# Nanobody swaps against a bacterial anti-sigma factor antagonist

A threonine at the end of a helix, just before a glycine turn, marked this site on the target, a bacterial anti-sigma factor antagonist. The binder was a 113-residue nanobody. Every structure and binding outcome here was computed, and none was measured.

Target sequence: MAFNIESEIINNAAKLTLIGELDGGTAPLFKEKIEEVAQAEISKLVLMMDQLEYMSSAGLRILVFAKQKMGSGVEIFLVGTQEMVNDTIEQTGLHHSFHLVESYDFHS

Starting nanobody: EVQLVESGGGVVQPGGSLRLSCVASRITINDNFMAWYRQTPGNQRDWLATIFSPYFRLYADSVKGRFTVSRDNAKNTVYLQMNSLRPEDTALYYCRDNDYRYWGQGTLVTVSS

Computed backbone of the complex, before any changes:
Amino acid sequence: MAFNIESEIINNAAKLTLIGELDGGTAPLFKEKIEEVAQAEISKLVLMMDQLEYMSSAGLRILVFAKQKMGSGVEIFLVGTQEMVNDTIEQTGLHHSFHLVESYDFHS
Amino acid sequence: EVQLVESGGGVVQPGGSLRLSCVASRITINDNFMAWYRQTPGNQRDWLATIFSPYFRLYADSVKGRFTVSRDNAKNTVYLQMNSLRPEDTALYYCRDNDYRYWGQGTLVTVSS
Repeated sequence: MAFNIESEIINNAAKLTLIGELDGGTAPLFKEKIEEVAQAEISKLVLMMDQLEYMSSAGLRILVFAKQKMGSGVEIFLVGTQEMVNDTIEQTGLHHSFHLVESYDFHS
Repeated sequence: EVQLVESGGGVVQPGGSLRLSCVASRITINDNFMAWYRQTPGNQRDWLATIFSPYFRLYADSVKGRFTVSRDNAKNTVYLQMNSLRPEDTALYYCRDNDYRYWGQGTLVTVSS
């Protein structure tokens, strides 16, 4: 599946929708989107990951980058992570730095 | 064959310190995310620490402030400095290369008087 990433600002949240496979060839696209939304005045970064089927270590590095770039004032949510992607995150302990949830309400 | 070999385990009194090493062969660990785990009999491996970069490291609450993960890429080695050791730190300690998904064989740490 071809990788695609779409972004939208909803209230004080940046919504990024990740679709397909995130690897060394596609990780730069994810990084660019993180850099773009980091310029906005947001308090939440919400990654919609239910359609992300695969994430390599390159993708994981971009999650680390996002945590550092956004700083302590922005909460980061990983929504609907599939089992293999979730396992990749948890094996580094990185899940402790994020809110892993099944759904997110942008209007709450 | 690719191997991660842990060493530095042993018997130490409570309050003591140990430095564990994890040497990789047949791969270069470079910028790989490297992690330490421990396991007690009958339980799953518990995550302890991960080094993502020289400037970003994460620790489990149970070891934060007492354990420090570090790396020396010239020696292809990852370290776990364990200070203020407690009896509950007694376990088999493993390192893991998360980029290539390899485990080491483990090194035993026993903390008892």

Numbering runs sequentially along each chain and follows no antibody scheme. That threonine, target Thr92, accepted backbone hydrogen bonds from binder Trp47 and Thr50, while binder Tyr37 bonded to the backbone of neighbouring Gln91. The nanobody's Phe33 (CDR1) and Phe52, Phe56 and Leu58 (CDR2) covered a surface including target Leu60, Arg61, Val64, Lys67, Gln68 and Leu94. Binder Asp31 and Asp99 bonded to target Arg61 and Ser57, respectively.

Each trial made two swaps in the parent, the best nanobody up to that point, so neither swap could be judged alone.

1. For Ser53 to Thr and Leu58 to Asn, both in CDR2, the predicted binding outlook was strongly negative. Ser53 had made no steady contact, whereas Leu58 had rested on target Leu94. The variant could not be placed with confidence, so its contacts offered no explanation.

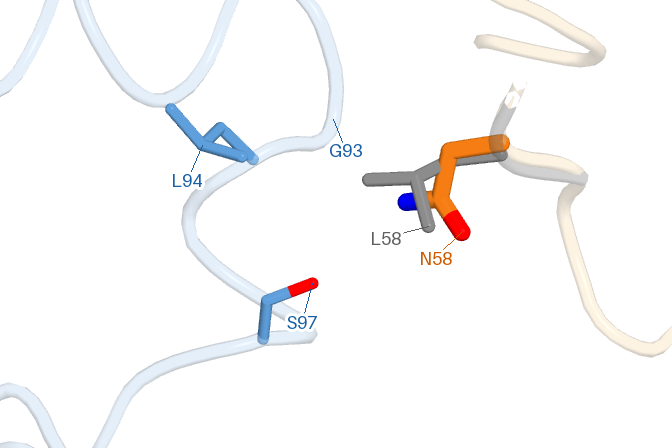
Leu58 to Asn, laid onto the earlier pose near target Gly93, Leu94 and Ser97, with the old side chain gray, the new one orange and target residues blue. These views use one predicted model apiece and draw its polar contacts as dashes; the text follows the consensus of the predictions, so the two can differ.

2. With Thr50 to Ser in CDR2 and Asn98 to Ile in CDR3, the nanobody was predicted to bind much more tightly, and it became the parent. Ser50 gave up packing against target Thr92 but kept the hydrogen bond to its backbone. Asn98 had only grazed that threonine, and Ile98 packed against it, plausibly giving its methyl group a better nonpolar partner.

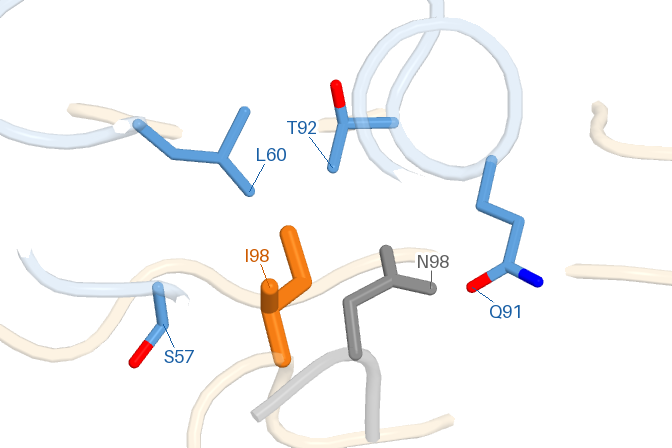
Asn98 to Ile, with target Ser57, Leu60, Gln91 and Thr92.

3. According to the model, Ser53 to Thr and Leu58 to Asn on this new parent likely diminished binding greatly. Thr53 lost a faint contact with target Gln68, and Asn58 left Leu94 for Gly93 and the Glu90 backbone. The pose shifted, breaking the bonds from binder Tyr37 and Trp47 to the target backbone, which probably outweighed the contacts gained.

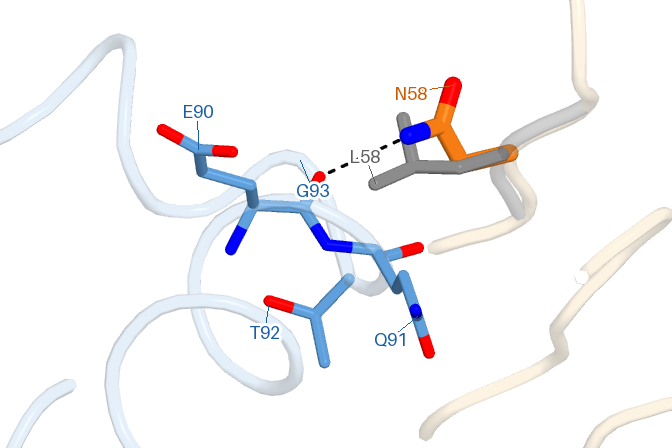
Leu58 to Asn, with the old binder laid onto the new pose, beside target Glu90, Gln91, Thr92 and Gly93.

4. Carrying Phe56 to Trp and, in CDR3, Arg101 to Ser, the binder was expected to engage the target less readily. The larger ring kept the contacts with target Val64, Lys67, Gln68 and Leu94 and added Ser97, while Ser101 lost only a glancing touch on Gln91. The contacts did not explain the decline.

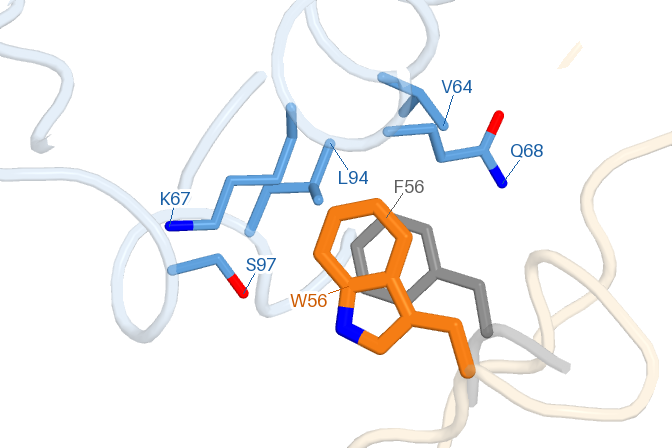
Phe56 to Trp, with target Val64, Lys67, Gln68, Leu94 and Ser97.

5. Phe52 to Tyr with Ile98 to Leu had a far poorer computed outlook. Tyr52 still lay against target Val64 and Leu94, but traded packing on Thr92 for a bond to its backbone, and Leu98 packed on Thr92 as Ile98 had. A hydroxyl may have been unwelcome in this largely nonpolar spot, though leucine's different branching could also have mattered.

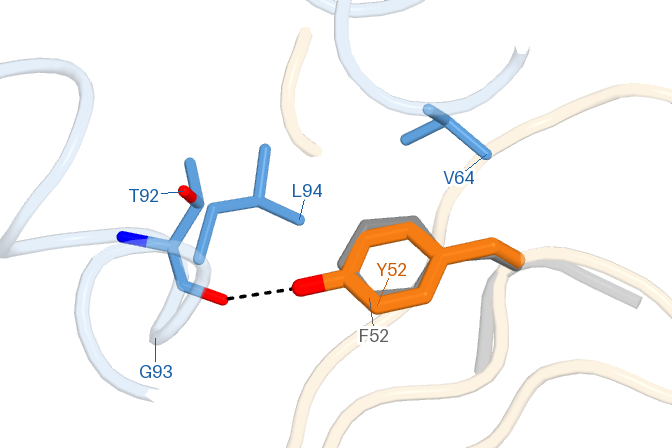
Phe52 to Tyr, with target Val64, Thr92, Gly93 and Leu94.

6. Once Phe52 to Gln and Arg101 to His were made, predicted binding was much looser. Gln52 abandoned target Val64, Thr92 and Leu94 for Arg61, His101 made no steady contact, and binder Phe56 slipped off Gln68. A flexible amide was presumably poor cover for that hydrophobic patch.

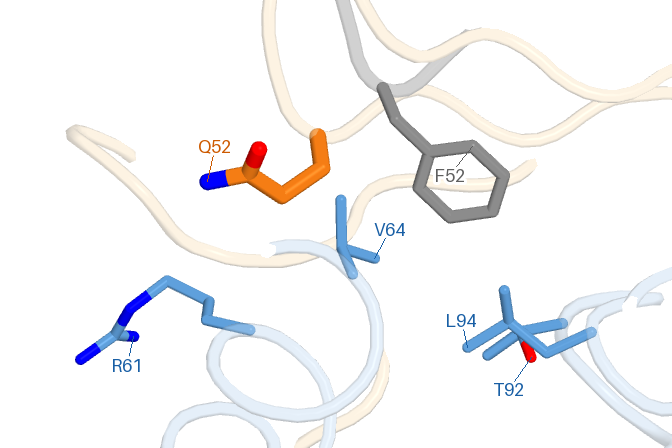
Phe52 to Gln, with target Arg61, Val64, Thr92 and Leu94.

7. The model indicated that Leu58 to Gln with Asp99 to Thr likely weakened binding severely. Gln58 moved from target Leu94 to pack on His96 and bond to Ser97. Thr99, in CDR3, lost the aspartate's hydrogen bond to Ser57 and its salt bridge with Arg61. New hydrogen bonds from binder Asn32 and Ser53 apparently did not compensate.

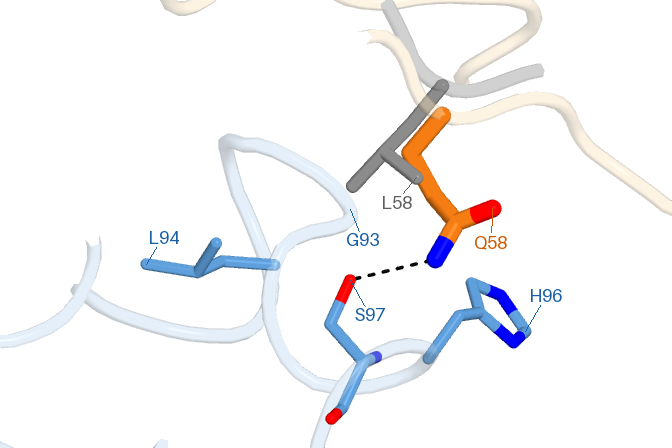
Leu58 to Gln, with target Gly93, Leu94, His96 and Ser97.

8. Given Asp99 to Arg and Arg101 to Tyr, the nanobody was predicted to bind about as before, and the parent stayed. Arg99 merely brushed target Ser57, with no bridge to Arg61, and Tyr101 lost the faint touch on Gln91. Tolerance of a charge reversal suggested the bridge was dispensable, making it a doubtful sole cause of the previous trial's drop.

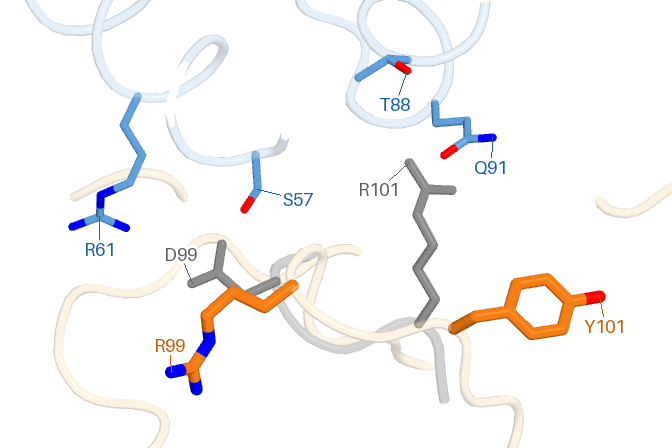
Asp99 to Arg and Arg101 to Tyr, with target Ser57, Arg61, Thr88 and Gln91.

9. The modelled outlook for Phe52 to Tyr with Phe56 to Met was sharply negative. Tyr52 this time left its patch for target Arg61, Met56 retained only Val64, and binder Asp99 lost its salt bridge. Neither position now covered target Leu94, a likely cost.

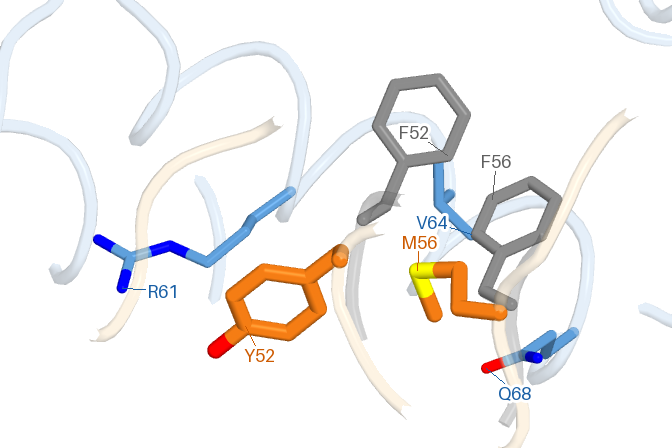
Phe52 to Tyr and Phe56 to Met, with the old binder laid onto the new pose, near target Arg61, Val64 and Gln68.

10. With Phe33 to Glu and Phe52 to Val in place, far weaker binding was predicted. Both rings had packed on target Val64, with Phe33 also against Arg61 and Phe52 against Thr92 and Leu94. No reliable pose emerged, so one could only infer that a carboxylate and a short branch replaced too little nonpolar surface.

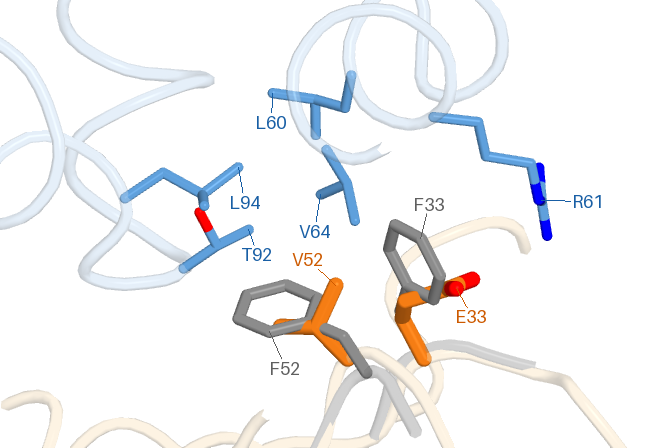
Phe33 to Glu and Phe52 to Val, laid onto the earlier pose near target Leu60, Arg61, Val64, Thr92 and Leu94.

11. By the model's account, Phe52 to Asn with Phe56 to Val likely reduced binding heavily. Asn52 packed only on target Arg61 and Val56 only on Val64. Binder Phe33 also left Val64, Trp47 left target His96, and the Asp99 bridge broke. Shrinking both side chains seemed to unsettle the surrounding interface.

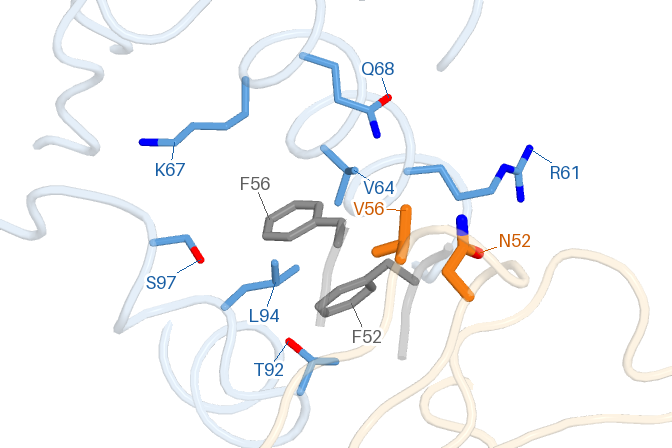
Phe52 to Asn and Phe56 to Val, with target Arg61, Val64, Lys67, Gln68, Thr92 and Leu94.

12. Bearing Phe33 to Tyr and, in CDR3, Arg96 to Asn, the binder was expected to bind less readily. Tyr33 preserved the packing on target Arg61 and Val64. Asn96, however, lost the arginine's hydrogen bond to target Gln91, and binder Phe52 came off Thr92. Those losses or the added hydroxyl could have contributed.

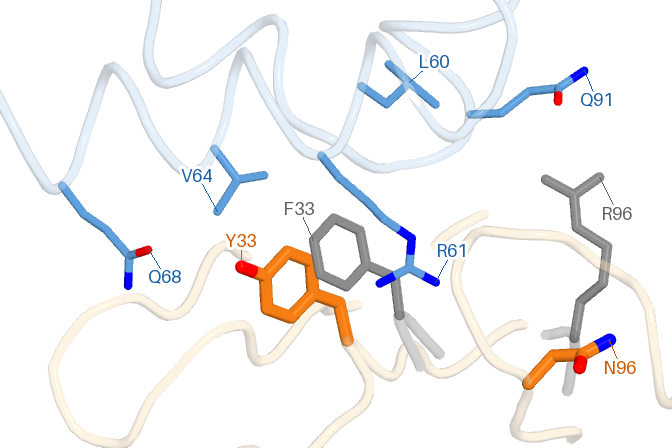
Phe33 to Tyr and Arg96 to Asn, with target Leu60, Arg61, Val64, Gln68 and Gln91.

13. For Ser50 to Asp with Phe52 to Asn, the computed prospects were much worse. Asp50 lay against target Thr92 without the backbone bond, as might be expected of a carboxylate with no hydrogen to donate. Asn52 scarcely reached Arg61 and Val64, and binder Phe33 moved from those residues to Thr92 and Leu94, as though filling the vacancy.

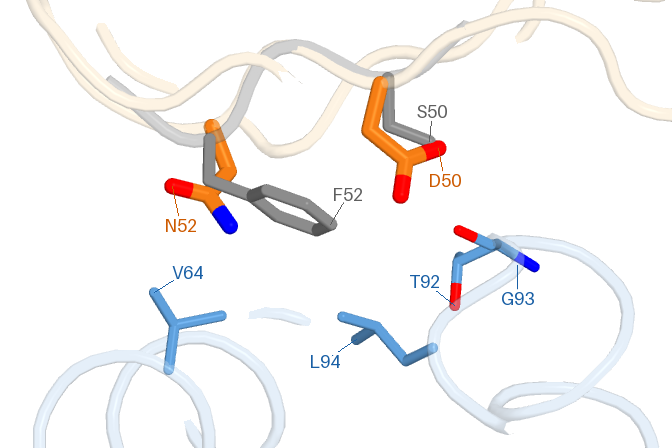
Ser50 to Asp and Phe52 to Asn, with the old binder laid onto the new pose, near target Val64, Thr92, Gly93 and Leu94.

14. After Phe56 to Asn and Asp99 to Asn, the nanobody was predicted to hold far more loosely. The swaps removed a ring spanning target Val64, Lys67, Gln68 and Leu94, and the charge paired with Arg61. Without a trustworthy pose the cause stayed uncertain, although trial 8 pointed more toward position 56.

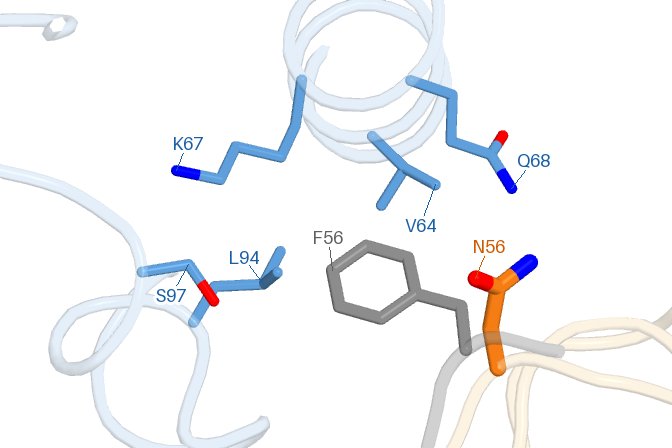
Phe56 to Asn, laid onto the earlier pose near target Val64, Lys67, Gln68, Leu94 and Ser97.

15. In the model, Leu58 to Asn with Arg101 to Asp likely enhanced binding, and this variant became the parent. Asn58 gave up target Leu94, packed on His96 and bonded to Ser97 and the Gly93 backbone, a good fit for an amide. Asp101 made no steady contact. Binder Asp31 gained a salt bridge with target Arg61, while the bond from binder Arg96 to Gln91 and Phe52's packing on Thr92 lapsed. Asn58 had fared badly alongside Thr53, so its value appeared to depend on context.

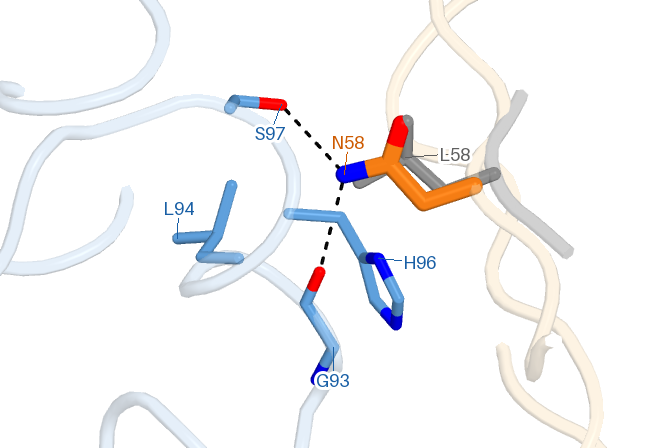
Leu58 to Asn, with target Gly93, Leu94, His96 and Ser97.

16. With Phe52 to Val and Asp99 to Glu, the binder was expected to bind much less readily. Glu99 kept the Arg61 salt bridge and the backbone bond to target Ser57, and added packing on Arg61. Val52 held Val64 but lost Leu94, and binder Phe33 shifted from Arg61 toward Thr92 and Leu94. The missing ring was the likelier cause.

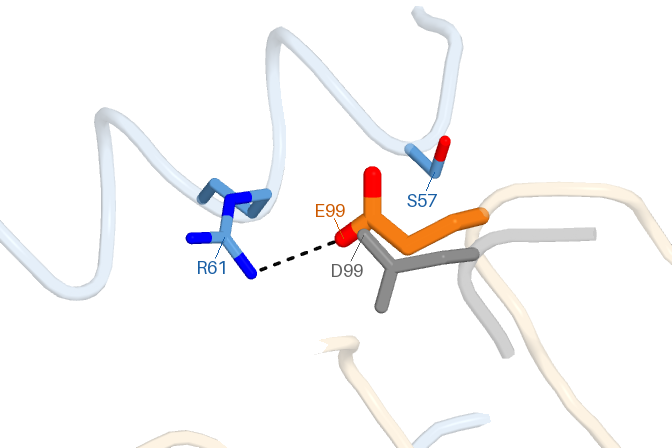
Asp99 to Glu, with target Ser57 and Arg61.

17. Ser53 to Thr with Phe56 to Ile had a positive predicted outlook, and both swaps were kept. Thr53 packed on target Gln68, where serine had made a hydrogen bond. Ile56 retained Lys67 but released Val64, Gln68 and Ser97. Meanwhile binder Phe52 gained Thr92 and Gly93, so the smaller neighbour may have let that ring seat better.

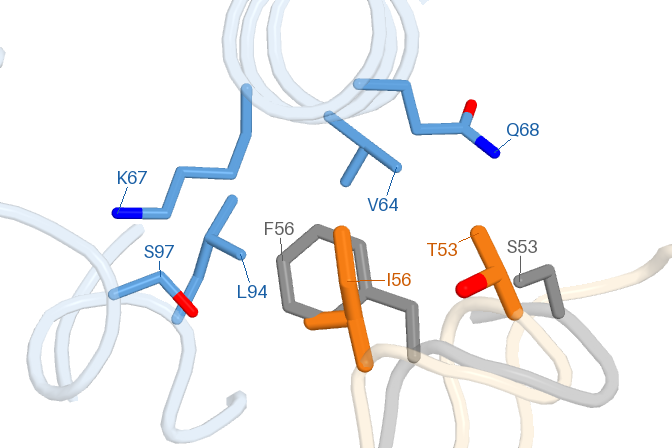
Ser53 to Thr and Phe56 to Ile, with target Val64, Lys67, Gln68, Leu94 and Ser97.

That variant was the best overall, combining the swaps of trials 2, 15 and 17. It had a confidently modelled interface and was predicted to bind far better than the starting nanobody.

Final nanobody: EVQLVESGGGVVQPGGSLRLSCVASRITINDNFMAWYRQTPGNQRDWLASIFTPYIRNYADSVKGRFTVSRDNAKNTVYLQMNSLRPEDTALYYCRDIDYDYWGQGTLVTVSS

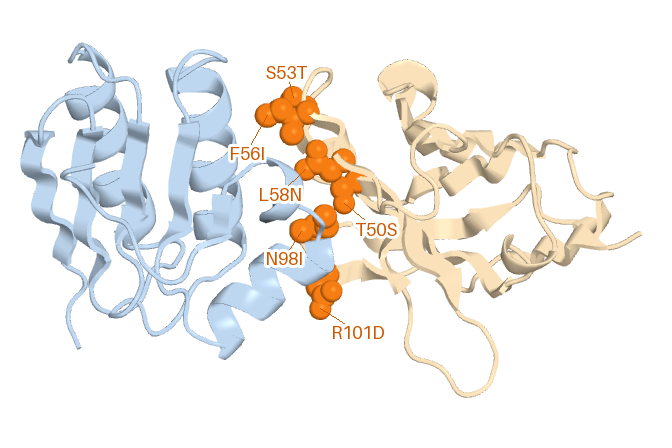
The final complex, with the target pale blue, the binder pale orange and side chains that differ from the start as orange spheres.

The predictions favored, above all, phenylalanine at binder position 52, covering target Val64, Thr92 and Leu94. Every variant with Tyr, Gln, Asn or Val there fared far worse, though each carried a second swap. They also favored keeping Phe33 against target Arg61 and Val64, Ile98 against Thr92, and Tyr37, Trp47 and a small hydroxyl at 50 bonded to the backbone of target Gln91 and Thr92.

Around that core, the preferred binder residues came in combinations: Asn58, introduced with Asp101, bonding to target Gly93 and Ser97, and then Thr53 with Ile56 against Gln68 and Lys67. Binder Asp31 and Asp99 paired with target Arg61, although the charge at 99 appeared negotiable. The predictions argued against acids at 33 or 50, against shrinking or adding polarity to 52, and against assuming that more contacts meant a better design.